Student: The target is a copper ion binding protein from Alphaproteobacteria, possibly just one domain of it: MKFSVPDMSCGHCAATIEKAVKTVDASASVACDLETSLVEIGTSVEQKTIMEAINKAGYEGNYIPVWG

The starting design is a 94-residue minibinder: SAFENFLNKWYNKVMNRVMKEEAESEDEMERIFNRVVDEDPEFEKEAALYFDMAKALIKRNAPDIPVDGVTSVDELREAMGKFFARKLLADLSQ

Here is the predicted structure of the unmutated complex.
Amino acid sequence: MKFSVPDMSCGHCAATIEKAVKTVDASASVACDLETSLVEIGTSVEQKTIMEAINKAGYEGNYIPVWG
Amino acid sequence: SAFENFLNKWYNKVMNRVMKEEAESEDEMERIFNRVVDEDPEFEKEAALYFDMAKALIKRNAPDIPVDGVTSVDELREAMGKFFARKLLADLSQ
């Protein structure tokens, strides 16, 4: 699943988001791209739970849907 | 693409409201969609701009939502509300 996080501007921000996600799912893969402000997350946890974790960490996470 | 930006913008406006109101059913999500688009005059303008592309997307991905006879933005909005509600529920339930 992929999120746009416009407030993610530094490595500390990315680390905070990664910790928040891994608190929910320790086995999740988290890839942050500071240049594009995109976060890609590999997890079996529901999108709602991941989105809530990002928001609780203080960031606006905007899910990027696949439209087909 | 500009069309995908249009879809993502309105998807997230509705998703954010769905999360705040803790909506759980497709019917609730459709009602939230209608309120969000009624509150913001930009939707009607952008939906008119992307009218044919939005019809094509719905026909391709949700053919049980009838769009062949849709000729107005108000009719398209009704179809989009059903389509978005279904998409939101599916995405939240994965």

Where do they meet?

Tutor: The site spans the target's helix around Lys48 and Met51 and its C-terminal loop, including Tyr63, Pro65 and Trp67. The binder faces it with helices 1, 3 and 4. All structures and binding effects here are computed, not measured.

Student: What does L7D do to the binder?

Tutor: It is predicted to impair binding severely. Leu7 in helix 1 lies against the target's Trp67, and the mutant has no reliable pose. Burying a carboxylate beside that ring is probably costly.

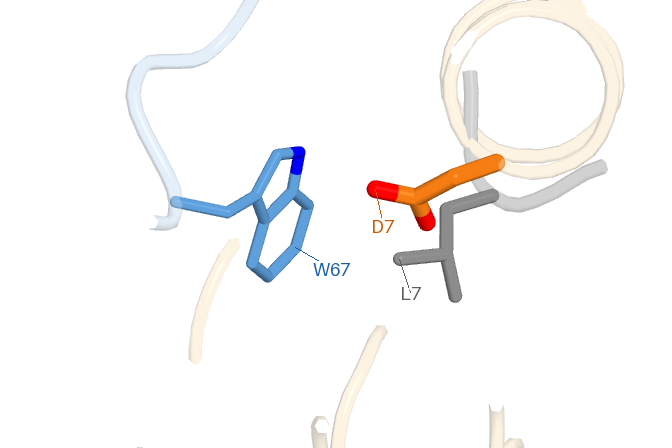
L7D beside Trp67, with the old side chain gray, the new one orange and target residues blue. In every panel, a dashed line is a polar contact in that particular model; the discussion ignores those that don't recur across predictions.

Student: And N12Y, further along that helix?

Tutor: Predicted affinity is lower. Asn12 touches the target's Asn62 and hydrogen-bonds to its Tyr63 backbone. The mutant's placement is uncertain, but a bulky ring may not fit so close to the loop.

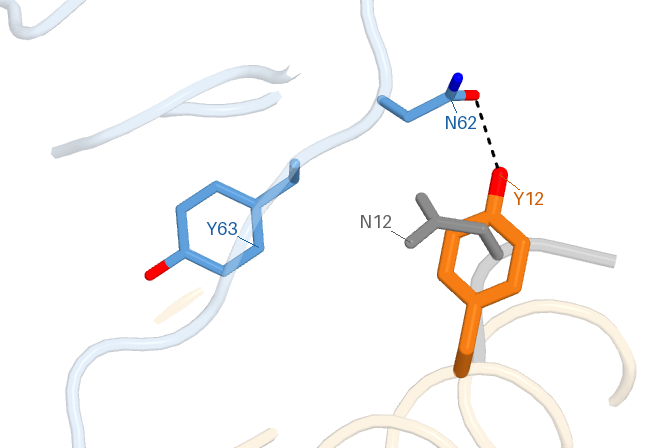
N12Y with the target's Asn62 and Tyr63.

Student: What about L57F with D91V?

Tutor: The pair is predicted to bind worse. Leu57 in helix 3 contacts the target's Trp67, and Asp91 in helix 4 its Tyr63. One mutation adds bulk and the other removes charge; with no dependable pose, neither can be singled out.

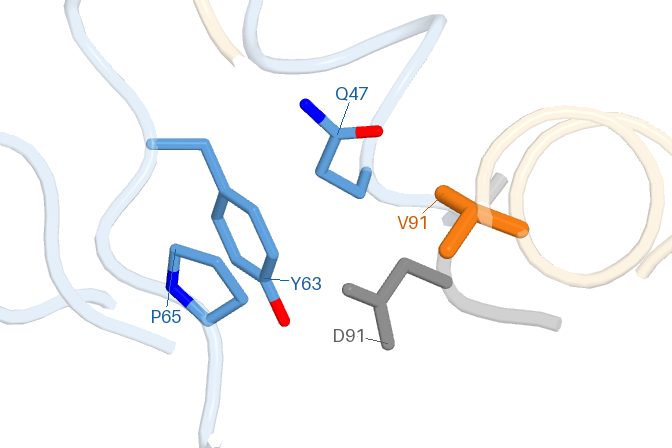
D91V near the target's Gln47, Tyr63 and Pro65.

Student: How does N8Q fare?

Tutor: Predicted binding is reduced. Asn8 in helix 1 hydrogen-bonds to the target's Trp67. Glutamine keeps the amide but reaches one carbon further, which may misplace it, though the mutant's pose is unresolved.

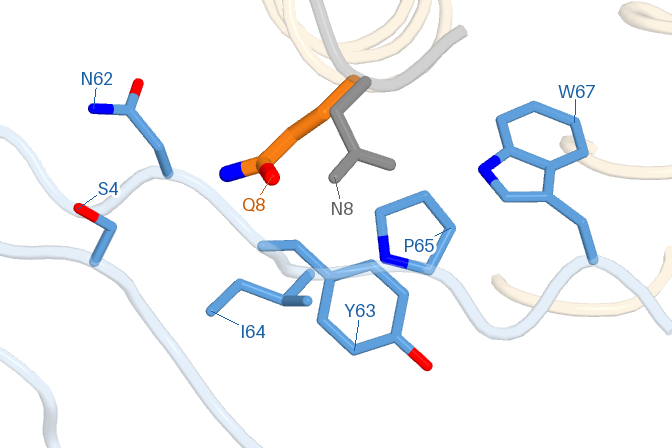
N8Q by the target loop, including Pro65 and Trp67.

Student: What happens with S93N and Q94S, at the binder's C-terminus?

Tutor: They are predicted to improve binding and enter the baseline, the best design so far. Ser93 has no stable contact, whereas Asn93 grazes the target's Glu46. Gln94 only brushes target residues 45 to 47 and Tyr63, whereas Ser94 makes a backbone-to-backbone hydrogen bond with Gln47. That may anchor the tail, but neither mutation is tested alone.

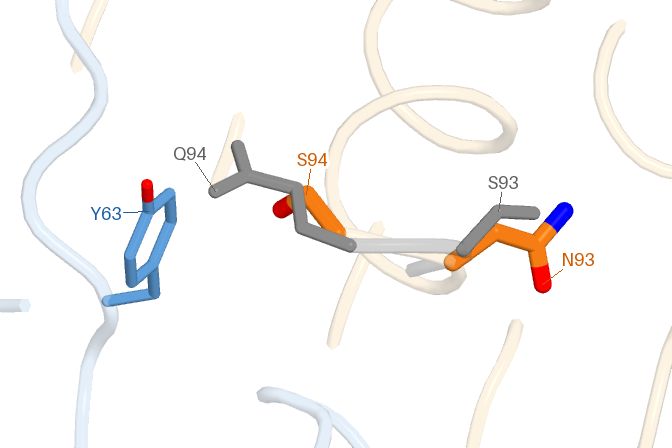
Q94S and S93N with the target's Tyr63.

Student: What does D91E do on that baseline?

Tutor: Predicted affinity drops. Asp91 rests against the target's Tyr63, and the mutant cannot be placed with confidence. Since the charge is preserved, side-chain length seems to matter.

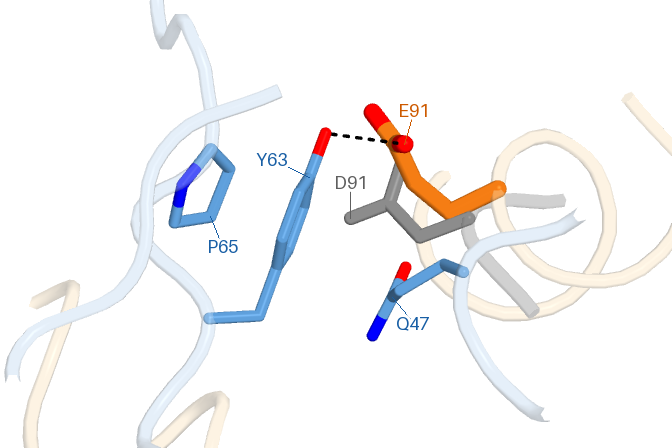
D91E near the target's Gln47, Tyr63 and Pro65.

Student: And N8L together with M15K?

Tutor: This mutant is predicted to bind far worse, with no trustworthy pose. Leucine cannot make Asn8's hydrogen bond to the target's Trp67, though it might still touch Pro65 as Asn8 does. Lysine brings a charge where Met15, also in helix 1, meets the target's Met51. Either could be responsible.

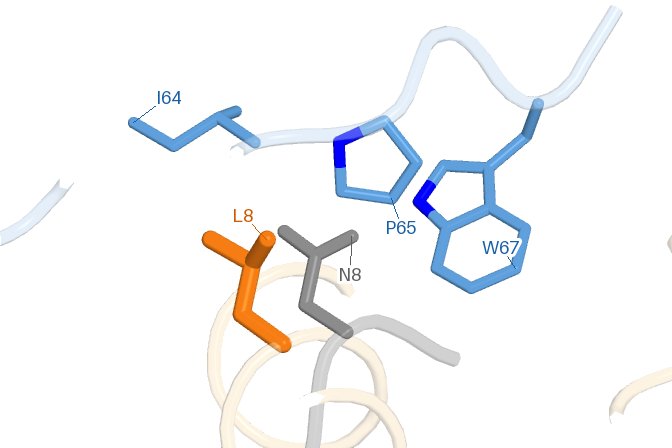
N8L beside the target's Ile64, Pro65 and Trp67.

Student: What about N16E, in helix 1?

Tutor: It is inferior by the score. Asn16 hydrogen-bonds to the target's Glu60, while Glu16 puts a second negative charge next to it. Repulsion is the likely cause.

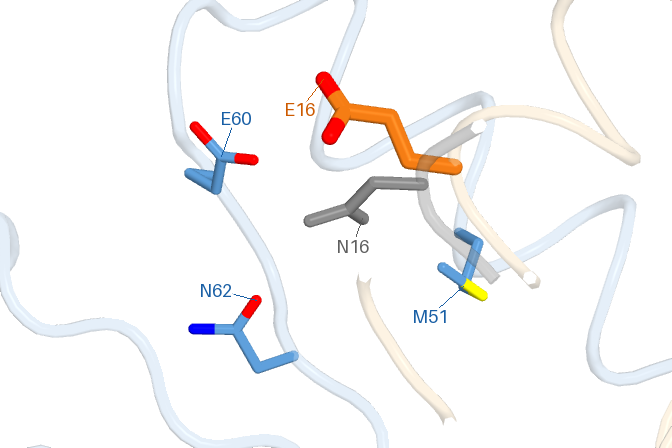
N16E with the target's Met51, Glu60 and Asn62.

Student: How do K87Y and N93Y do?

Tutor: Together they are predicted to impair binding. Lys87 in helix 4 lies along the target's Trp67 and hydrogen-bonds to its Val66 backbone; Asn93 only skims its Glu46. A rigid ring probably cannot fill both of lysine's roles, but the pose is uncertain and the two effects are inseparable.

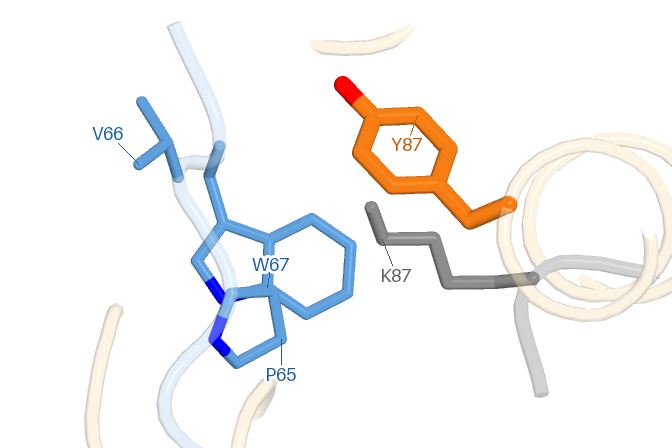
K87Y beside the target's Pro65, Val66 and Trp67.

Student: And D91S?

Tutor: Predicted affinity is much lower, and no reliable pose emerges. Serine is shorter and uncharged, so it may lose Asp91's contact with the target's Tyr63. Taken with the glutamate result, this suggests the position needs both aspartate's reach and its carboxylate.

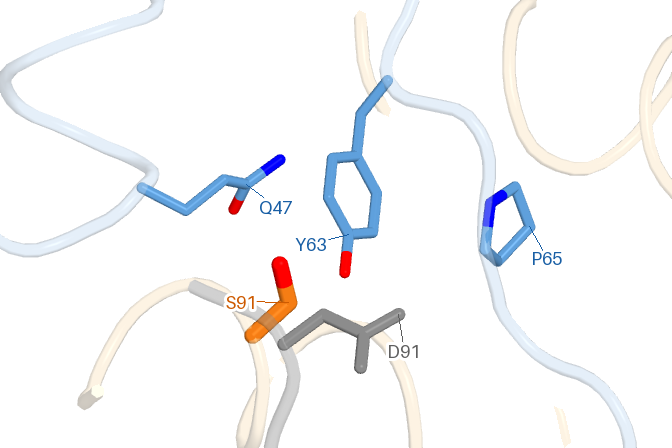
D91S laid onto the earlier design's pose, near the target's Gln47, Tyr63 and Pro65.

Student: What comes of Y11V with S94E?

Tutor: Predicted binding is reduced. Tyr11 in helix 1 spans the target's Tyr63, Pro65 and Trp67; the smaller valine misses Pro65. The binder's Asn12, Met15 and Leu88 gain packing against Tyr63, apparently without compensating. Glu94 keeps the backbone bond to the target's Gln47, so I suspect the lost ring, without ruling out the new charge.

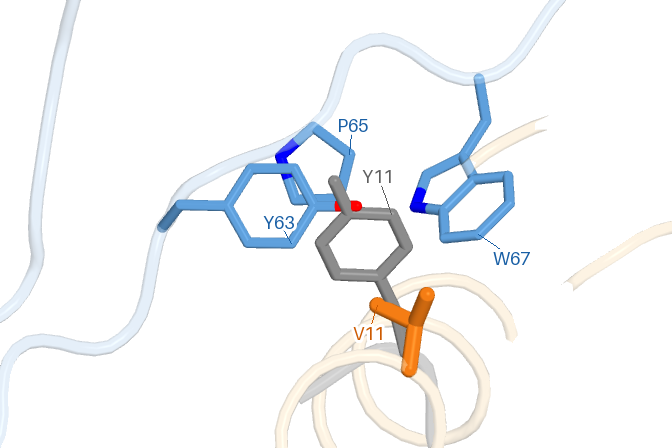
Y11V against the target's Tyr63, Pro65 and Trp67.

Student: And N12E with L92Q?

Tutor: Predicted binding is essentially unchanged, so the baseline stays. Glu12 still touches the target's Asn62 and hydrogen-bonds to it instead of the Tyr63 backbone. In helix 4, Leu92's packing on the target's Lys48 gives way to glancing contacts with Glu46, Gln47 and Lys48. Both mutations may be neutral, or they may cancel.

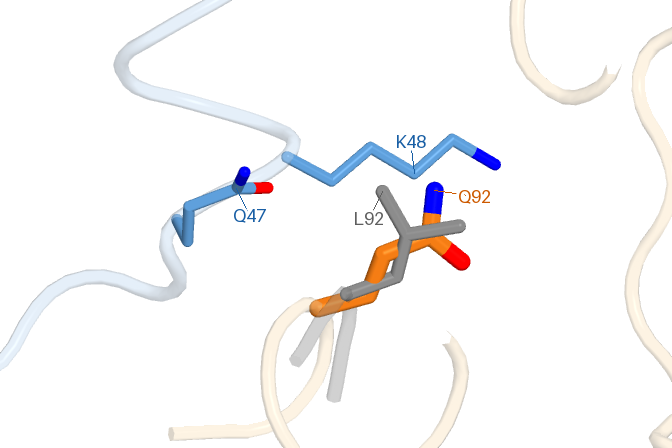
L92Q near the target's Gln47 and Lys48.

Student: What about Y11F with L92M?

Tutor: This mutant is predicted to bind far better and becomes the baseline. Phe11 keeps all three of tyrosine's target partners without the hydroxyl. Met92 still packs against the target's Lys48 and adds a backbone-to-backbone hydrogen bond with it. The binder's Asn12 and Met15 now lean on the target's Tyr63, and Asp91 hydrogen-bonds to it, although Asn8 loses its Pro65 contact. A snugger fit around Tyr63 may explain the gain, which belongs to the pair.

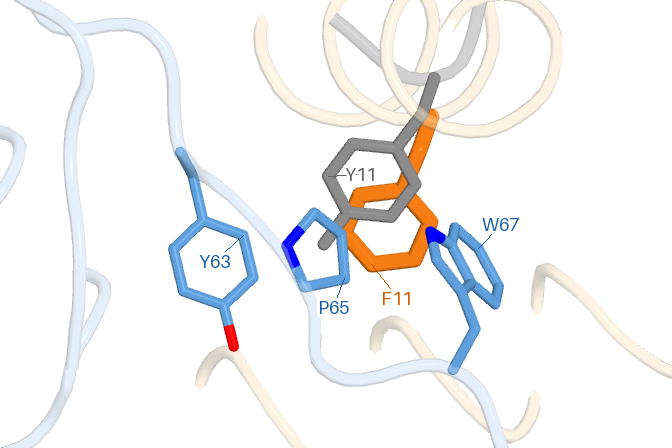
Y11F against the target's Tyr63, Pro65 and Trp67.

Student: What if D27K is combined with M92L?

Tutor: Predicted affinity is lower. Position 27 in helix 2 makes no lasting target contact either way, and Leu92 keeps both interactions with the target's Lys48. Elsewhere, the binder's Asn61 and Asn93 lose hydrogen bonds to the target's Gly68 and Lys48, while Ser94 gains one to Gln47 and helix 1 contacts shift. The contacts give no clear explanation.

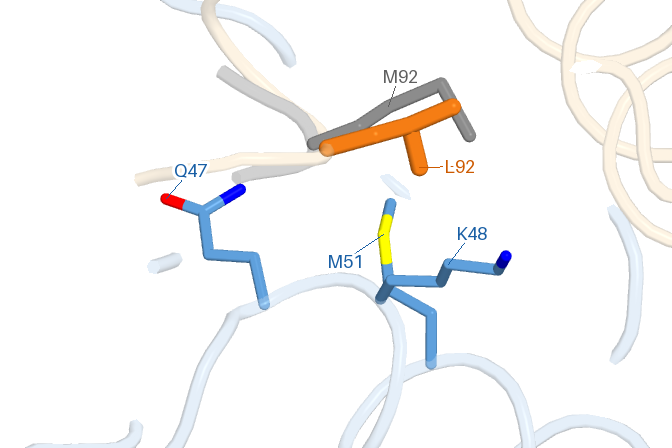
M92L with the target's Gln47, Lys48 and Met51.

Student: How does M15Q fare?

Tutor: Predicted binding is greatly improved, and the baseline takes it on. Met15 packs against the target's Met51 and Tyr63. Gln15 gives up Tyr63, keeps Met51 and hydrogen-bonds to the target's Gln47. A neutral amide of similar length seems to suit a spot with both greasy and polar neighbours.

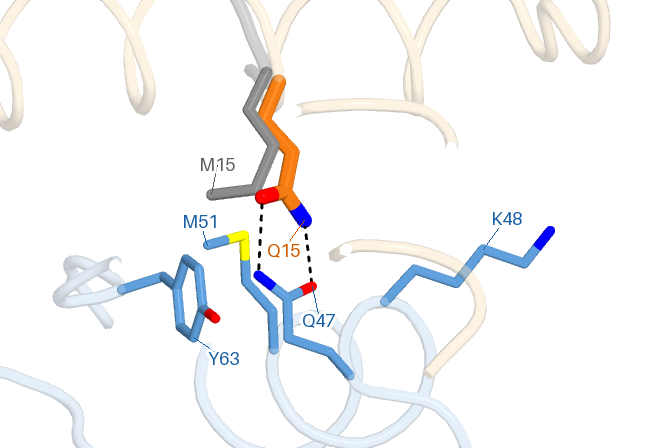
M15Q among the target's Gln47, Lys48, Met51 and Tyr63.

Student: And N12Y with F83Y?

Tutor: That mutant is far inferior by the score. Tyr83 in helix 4 contacts the target's Trp67 just as Phe83 does. Tyr12 touches the target's Asn62 and Ile64 but loses Asn12's packing and backbone bond with Tyr63. The binder's Phe11 also leaves Tyr63, Asp91 loses its hydrogen bond there, and Gln15 switches from Gln47 to the Tyr63 backbone. A new bond from binder Asn16 to target Asn62 appears not to compensate. N12Y alone is also predicted to impair binding, making it the likelier cause, though F83Y may contribute.

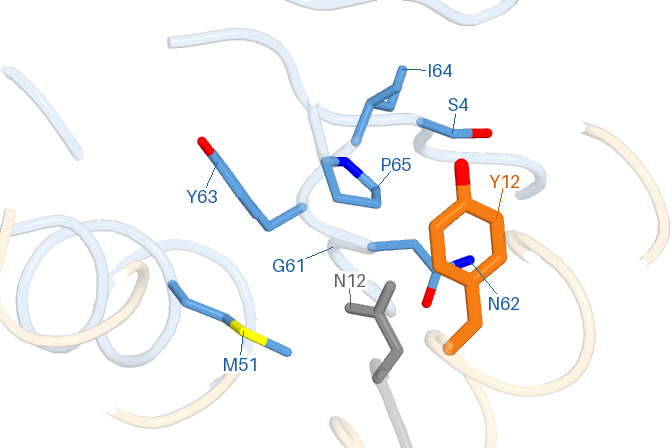
N12Y by the target loop, including Asn62, Tyr63 and Ile64.

Student: Which design is best overall?

Tutor: The one carrying Y11F, M15Q, L92M, S93N and Q94S. It is predicted to bind far better than the start, with a confidently modelled interface. Its sequence is: SAFENFLNKWFNKVQNRVMKEEAESEDEMERIFNRVVDEDPEFEKEAALYFDMAKALIKRNAPDIPVDGVTSVDELREAMGKFFARKLLADMNS

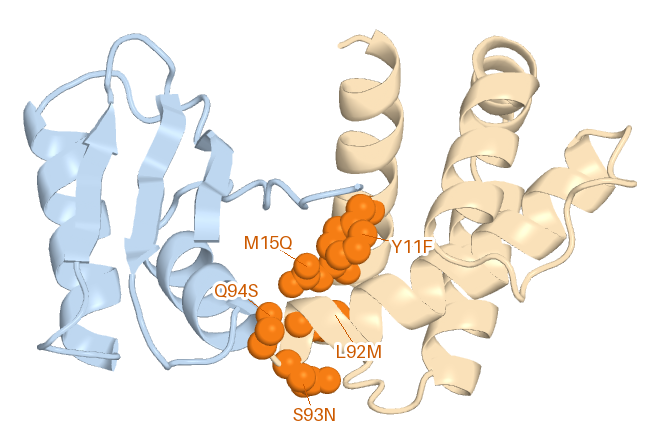
The final complex, with the target pale blue, the binder pale orange and side chains that differ from the start as orange spheres.

Student: So what does this target want from a binder?

Tutor: The predictions favor a mostly hydrophobic pocket for the target's Trp67, built from the binder's Leu7, Leu57, Phe83 and Phe84, with Asn8 and Lys87 hydrogen-bonding at its edge. They favor an aromatic ring at binder position 11 spanning the target's Tyr63, Pro65 and Trp67, with Asn12 and Asp91 holding Tyr63.

Facing the target's helix, they favor a neutral amide at binder position 15 that reaches Gln47 while packing on Met51, and a Met92, Asn93, Ser94 tail that hydrogen-bonds to Gln47 and Lys48. The evidence for that tail and for Phe11 comes from paired mutations.

They disfavor an acid at binder position 7 or 16, tyrosine at 12, and replacing Asn8 or Asp91, even with the next longer relative.